Target, a DUF3820 family protein or one domain of it: MHDLSFGLHAECLYFPRLLNDTTAPAMTPETLELLVTREMPFGKYKGRILADLPGPYLNWFAREGFPKGELGGLLALMQEIDHNGLSDLLDPLRAKHGKPKPRH

Starting nanobody (VHH): QVQLVESGGGLVQAGGTLKLSCAASGSISGIVQMAWYRQAPGKQRELVASILIFGKKKYADSVKGRFTISKDNAENTLYLRMNSLKPEDTAVYYCKALKMYYYTIPSYWGQGTQVTVSS

Modelled complex:
Amino acid sequence: MHDLSFGLHAECLYFPRLLNDTTAPAMTPETLELLVTREMPFGKYKGRILADLPGPYLNWFAREGFPKGELGGLLALMQEIDHNGLSDLLDPLRAKHGKPKPRH
Amino acid sequence: QVQLVESGGGLVQAGGTLKLSCAASGSISGIVQMAWYRQAPGKQRELVASILIFGKKKYADSVKGRFTISKDNAENTLYLRMNSLKPEDTAVYYCKALKMYYYTIPSYWGQGTQVTVSS
């Protein structure tokens, strides 16, 4: 009863270049950098960088399902970062791209 | 797979000093945070100190100014220097690592080392 295998398999079929089964490094600077450079392409927070999406919004995706493809993966990663209290991990990348944390 | 092995615990008098070590081995590429947690009998496990891969450190208020977290990247070893120990610091101390793996951040724990501070 493990629905994750079906989702991962389907994503492999549609995005072979992104899902090259050579294990990508467990962390790459390029992957984290996308969180501070990519913008949400739709919805209530269209235009915000993914790192600025509110926790409750990310949690909604976690409950209802993330979009397929690269965007869904980045949203899932951002939700994991928020969930683990790791937002400060992005600070050097925010500084590099001129994207300071929003205030509360 | 990340293996974490703590050492350096023991019995010490109040006011004393201990240095804990946590040797990390296995697939350690991609660790983004390491931390020390502790659990006293009858209490929930609590964060003591953490260090991000870029060097930013955080401490629990109860240990600020007394404890210092550090990491030796060449040896892949996390340290906790504990000065001015109090009986309230008595606990099992655990090493934790958070590693990025694809779009998830699994955690890994050591088995713990006992610290006992006698009055």

The site is largely helical. At the start, the binder's CDR3 lies against target residues Met27, Leu32, Gly73, Leu77, Glu80, Ile81 and Leu86, while CDR2 meets Asp88, Leu89 and Pro92. Numbering is sequential along each chain, not an antibody scheme. All structures and effects on binding are computed rather than measured.

## Gly30Val and Ile105His

Against the target, Gly30Val with Ile105His makes for a far worse predicted binder. Gly30 in CDR1 only grazes the target's Met27, whereas Ile105 in CDR3 packs against Leu77, Glu80, Ile81 and Leu86. The variant cannot be placed reliably. A polar histidine may suit that mostly hydrophobic patch poorly, but the two mutations cannot be separated.

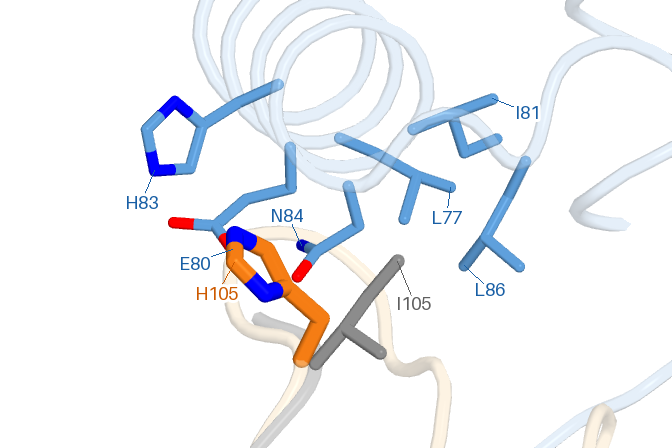
Ile105His on the earlier pose, near Leu77, Glu80, Ile81 and Leu86, with the old side chain gray, the new one orange and target residues blue. These views use one predicted model apiece and draw its polar contacts as dashes; only those that persist from model to model count as bonds in the text.

## Phe54Tyr and Met100Leu

With Phe54Tyr and Met100Leu, the modelled complex seems more tightly bound. In CDR2, Tyr54 keeps phenylalanine's packing on the target's Leu89 and Pro92 and adds a hydrogen bond to the Asp88 backbone. In CDR3, Leu100 retains methionine's contacts with Met27 and Leu32 but not Leu77, and the pose shifts. The added bond plausibly helps, though neither mutation is isolated. Both enter the running best.

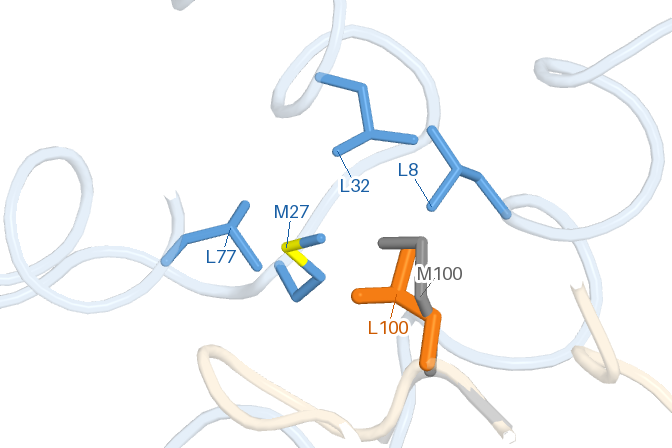
Met100Leu on the new pose, near target Leu8, Met27, Leu32 and Leu77.

## Leu98Gly and Tyr101Lys

Predicted affinity after Leu98Gly and Tyr101Lys is greatly reduced, and no dependable pose emerges. In the running best, Leu98 rests on the target's Asn84 and Leu86, while Tyr101 has no stable partner. Glycine removes a packing side chain and may loosen CDR3, though the lysine could also contribute.

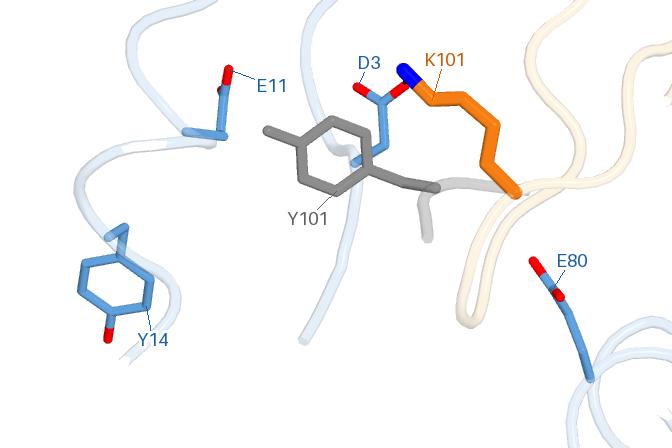
Tyr101Lys with target Asp3, Glu11, Tyr14 and Glu80.

## Tyr54Val

Tyr54Val is predicted to make a much poorer binder, with no well-defined placement on the target. Valine is hydrophobic but short, and its side chain cannot replace tyrosine's hydrogen bond to the target's Asp88 backbone. Since phenylalanine supports a pose without that bond, losing the ring against Leu89 and Pro92 is probably the larger cost.

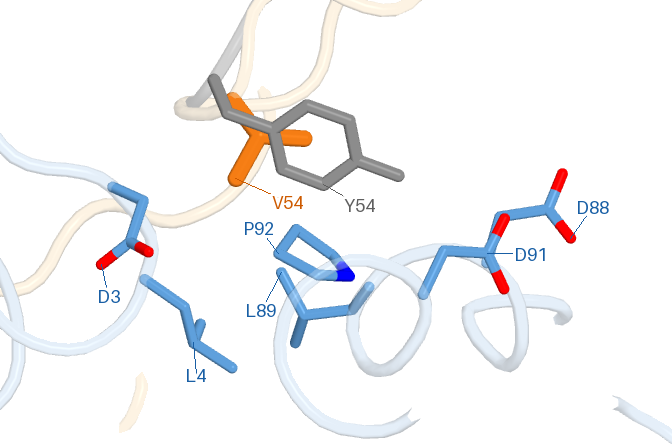
Tyr54Val on the earlier pose, near target Asp88, Leu89, Asp91 and Pro92.

## Tyr102Asn and Thr104Asp

With Tyr102Asn and Thr104Asp, the computed complex seems far more loosely bound. In CDR3, position 102 trades a faint contact with the target's Met27 for one with Ala26. Thr104 only brushes Glu80, and aspartate puts a second negative charge beside it. Repulsion is a likely contributor, though untested alone. The pose shifts, and a new contact from the binder's Tyr103 to Leu74 does not compensate.

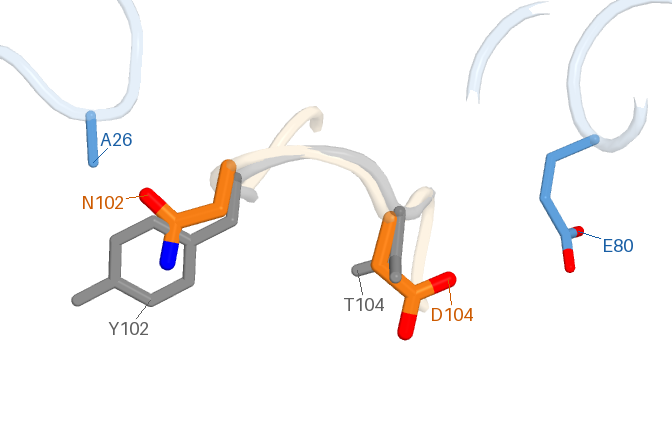
Tyr102Asn and Thr104Asp on the new pose, with target Ala26 and Glu80.

## Lys56Asp and Tyr103Met

Expected affinity after Lys56Asp and Tyr103Met drops sharply, leaving no trustworthy pose. Lys56 in CDR2 forms a salt bridge with the target's Asp88, which an aspartate would tend to repel. Tyr103 lies against Thr31, Gly73 and Leu77, where a flexible methionine may cover less surface than a flat ring. Either mutation could account for the result.

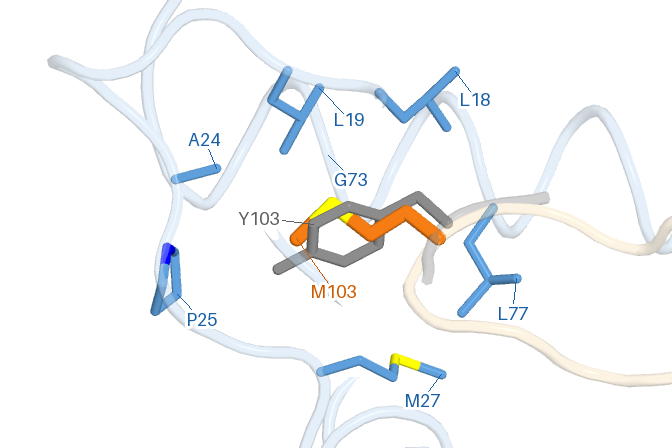
Tyr103Met on the earlier pose, near target Met27, Gly73 and Leu77.

## Tyr54Lys and Tyr102Trp

Tyr54Lys with Tyr102Trp makes for a far weaker binder in the prediction, and its position on the target is uncertain. Lysine replaces the ring that covers the target's Leu89 and Pro92 and bonds to the Asp88 backbone. Tryptophan adds bulk where Tyr102 just reaches Met27. Given the valine result, losing the ring at 54 may be explanation enough, so little can be inferred about tryptophan.

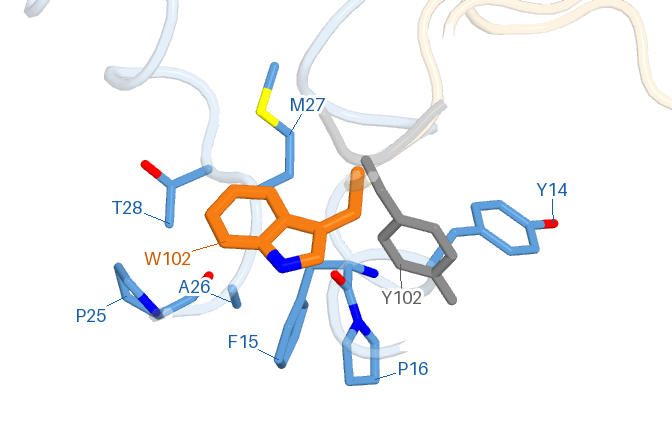
Tyr102Trp on the earlier pose, near target Tyr14, Pro25, Ala26 and Met27.

## Tyr54Asn

With Tyr54Asn, the complex is modelled as much more loosely bound, without a reliable pose. Asparagine can donate a hydrogen bond, but it lacks tyrosine's reach toward the target's Asp88 backbone and its broad face for Leu89 and Pro92. A polar group apparently cannot stand in for the ring.

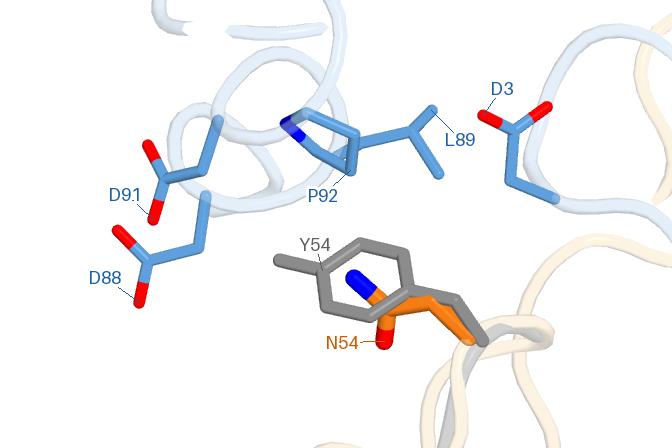
Tyr54Asn on the earlier pose, near target Asp88, Leu89 and Pro92.

## Gly30Ser and Lys57Ala

Predicted affinity after Gly30Ser and Lys57Ala is improved. Gly30 has no consistent contact in the running best, and serine only skims the target's Ala26. Position 57 in CDR2 has no lasting partner as lysine or alanine. The pose shifts, but these contacts do not explain the gain. Both mutations are carried forward.

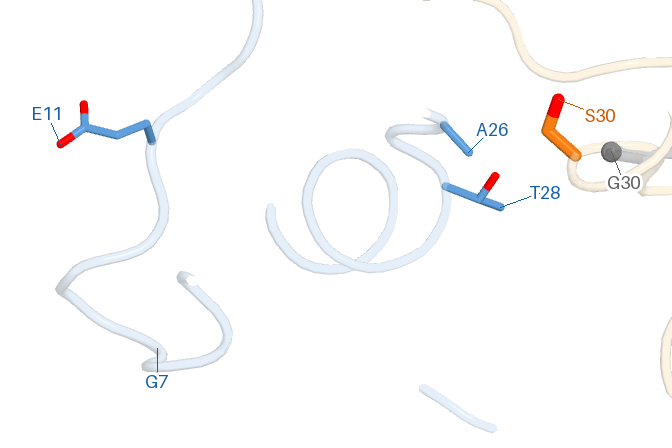
Gly30Ser with target Gly7, Glu11, Ala26 and Thr28.

## Ser30Asp and Tyr54Phe

Against the target, Ser30Asp with Tyr54Phe is expected to make a worse binder. Position 30 swaps a light touch on the target's Ala26 for one on Thr28. Phe54 still packs on Leu89 and Pro92 but loses both the packing and the backbone hydrogen bond at Asp88. As the pose shifts, the binder's Tyr103 also leaves Thr31. This fits a useful role for the tyrosine hydroxyl, although Asp30 may share the cost.

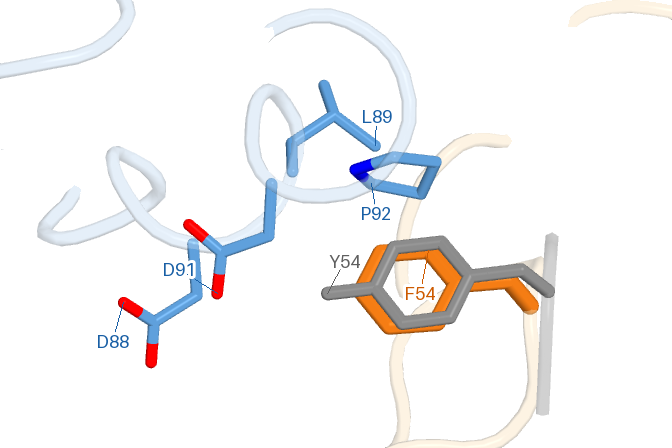
Tyr54Phe with target Asp88, Leu89, Asp91 and Pro92.

## Lys56Ile and Tyr101Phe

With Lys56Ile and Tyr101Phe, the predicted complex seems far looser. Ile56 gives up the salt bridge and packing with the target's Asp88, and Phe101 loses the contact that Tyr101 now makes with Leu19. In the shifted pose, the binder's Leu100 gains Met27, but Tyr54 comes away from Asp88 and Leu89. Lys56 may help hold CDR2 in place, though its effect is not isolated.

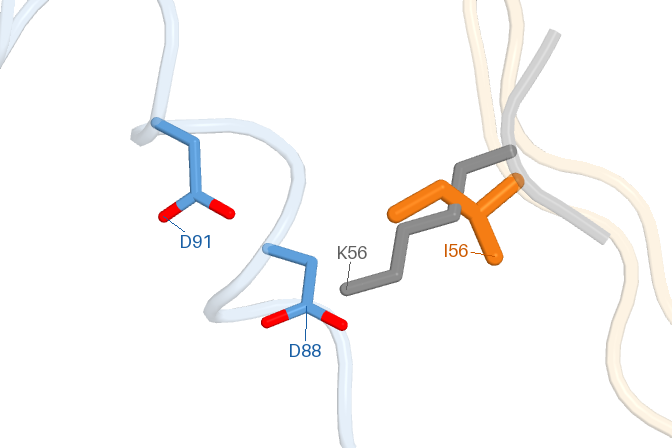
Lys56Ile with target Asp88 and Asp91.

## Tyr54Ser and Leu100Ile

Computed affinity after Tyr54Ser and Leu100Ile is much lower. The small Ser54 keeps none of tyrosine's contacts with the target's Asp88, Leu89 and Pro92. Leu100 packs on Thr28, Leu32 and Leu77 in the running best, while Ile100 meets Pro29 and Leu32 in an altered pose. The missing ring again offers an explanation, leaving isoleucine's own effect unclear.

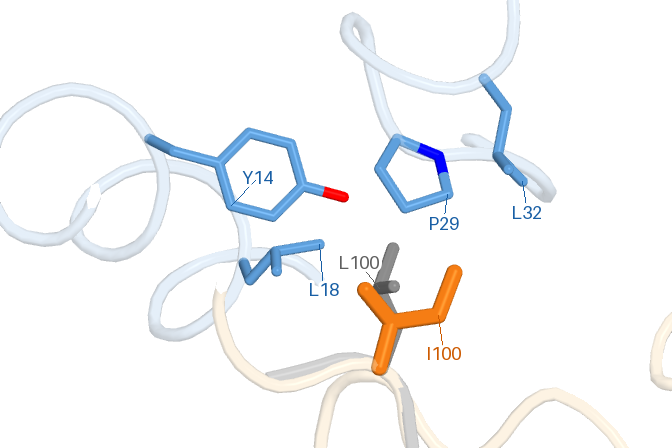
Leu100Ile on the new pose, near target Tyr14, Leu18, Pro29 and Leu32.

## Tyr101Arg

Tyr101Arg makes for a far worse modelled binder. Tyrosine packs against the target's Leu19, whereas arginine only glances off Ala24 and Met27. The pose moves: the binder's Leu100 gains Met27 but loses Leu77, and Tyr103 loses Thr31. A long, charged side chain seems to suit this nonpolar surroundings poorly and to unsettle neighbouring CDR3 packing.

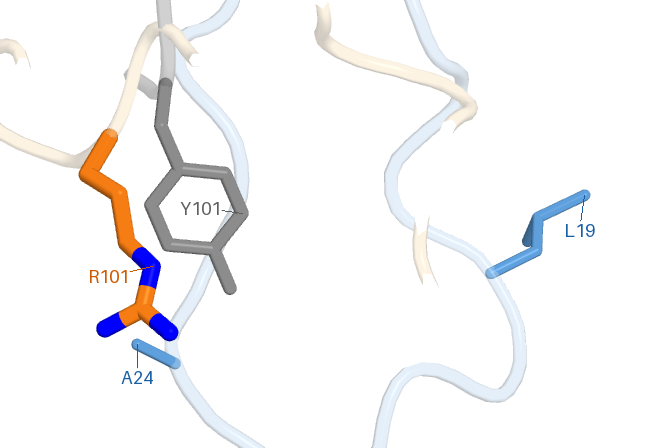
Tyr101Arg with target Leu19 and Ala24.

## Leu100Thr

With Leu100Thr, the complex seems more loosely bound in the prediction. Threonine exchanges leucine's contacts with the target's Thr28, Leu32 and Leu77 for Met27 alone. The pose shifts, and the binder's Tyr103 parts from Thr31. Shorter and more polar than leucine or methionine, threonine probably fills this hydrophobic patch less well.

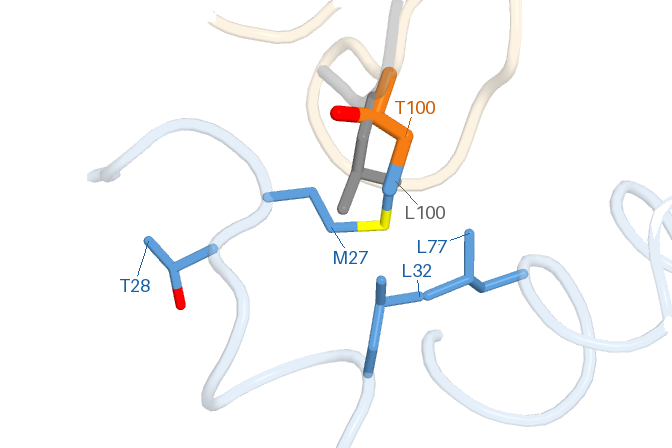
Leu100Thr with target Met27, Thr28, Leu32 and Leu77.

## Ile53Tyr

Predicted affinity after Ile53Tyr rises. Ile53 in CDR2 scarcely reaches the target's Leu89, while tyrosine packs on Leu89 and Pro92 and hydrogen-bonds to the Leu89 backbone. The pose adjusts, costing the packing of the binder's Gln33 on Leu86, Lys56 on Asp88 and Tyr103 on Leu77. A second ring with a backbone bond appears to outweigh those losses, and Tyr53 joins the running best.

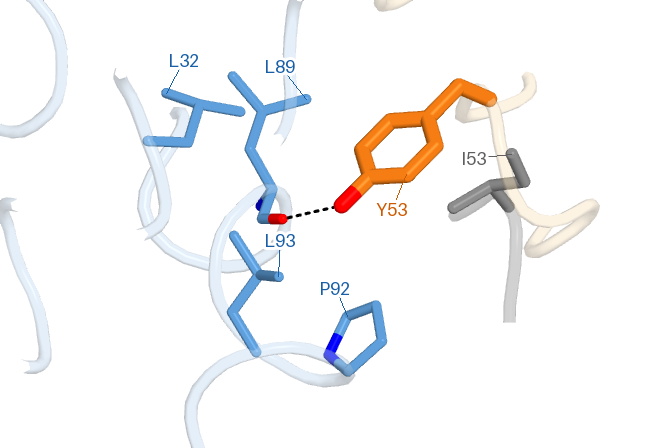
Ile53Tyr with target Leu32, Leu89, Pro92 and Leu93.

## Ile105Tyr

Ile105Tyr is expected to make a much worse binder. Ile105 packs on the target's Leu77, Glu80 and Ile81, and its backbone hydrogen-bonds to Glu80. Tyrosine packs on Glu80 and Asn84 instead, losing that bond and both hydrophobic partners. In the shifted pose, the binder's Tyr53, Tyr101 and Tyr102 gain Leu32, Ala26 and Gly73 respectively, but Tyr103 loses Thr31 and Leu74. As with histidine, a ring may fit here less well than a compact aliphatic side chain.

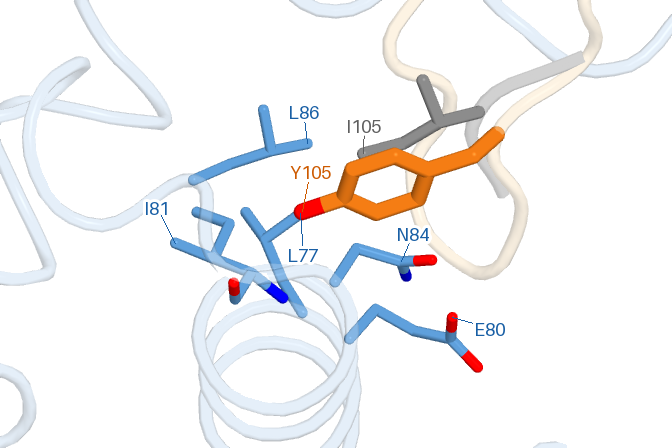
Ile105Tyr on the new pose, near target Leu77, Glu80, Ile81 and Asn84.

## Ser29Phe and Pro106Leu

With Ser29Phe and Pro106Leu, the modelled complex seems about as tightly bound as before. Neither position 29 in CDR1 nor 106 in CDR3 engages the target consistently, before or after, so the added hydrophobic surface apparently goes unused. The binder's Ile105 loses its contact with Ile81. The running best is unchanged.

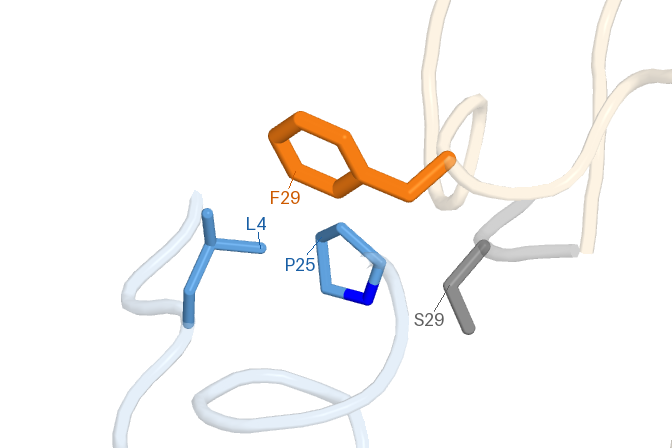
Ser29Phe with target Leu4 and Pro25.

## Final design

The best design overall carries Gly30Ser, Ile53Tyr, Phe54Tyr, Lys57Ala and Met100Leu. Its interface is modelled with confidence, and it is predicted to bind far better than the starting nanobody.

Final sequence: QVQLVESGGGLVQAGGTLKLSCAASGSISSIVQMAWYRQAPGKQRELVASILYYGKAKYADSVKGRFTISKDNAENTLYLRMNSLKPEDTAVYYCKALKLYYYTIPSYWGQGTQVTVSS

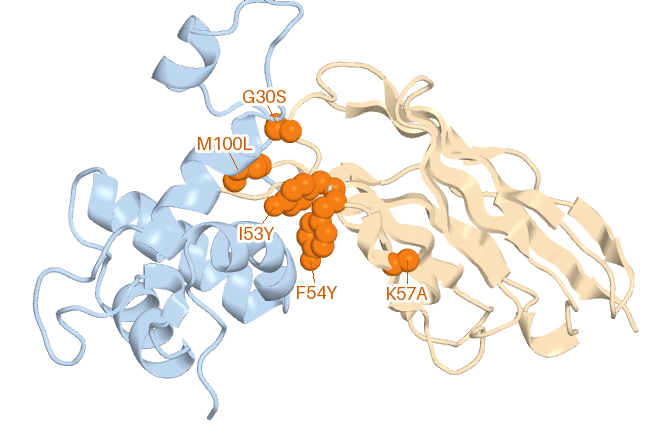
The final complex, with the target pale blue, the binder pale orange and side chains that differ from the start as orange spheres.

## What the target wants

In CDR2, the predictions favor tyrosines at 53 and 54, which pack around the target's Leu89 and Pro92 and bond to the backbones of Leu89 and Asp88. Beside them, the binder's Lys56 and Lys58 form salt bridges with Asp88, and Lys56 also pairs with Asp91. The binder's Val32 and Leu52 add packing on Leu89 and Asp88.

In CDR3, they favor aliphatic side chains on the hydrophobic helix surfaces: Leu100 on the target's Leu32 and Leu77, Ile105 on Leu77, Glu80 and Ile81, and probably Leu98 on Leu86. The binder's Tyr103 covers Thr31, Gly73 and Leu74, Tyr102 bonds to the Glu11 backbone, and Thr104 rests on Leu4, though none of these three is varied alone.

Single mutations argue against replacing the ring at binder position 54 with a small side chain, and against threonine at 100, arginine at 101 and tyrosine at 105. Paired mutations suggest, less firmly, keeping the positive charge at 56 and avoiding acidic side chains next to the target's Glu80 and Asp88.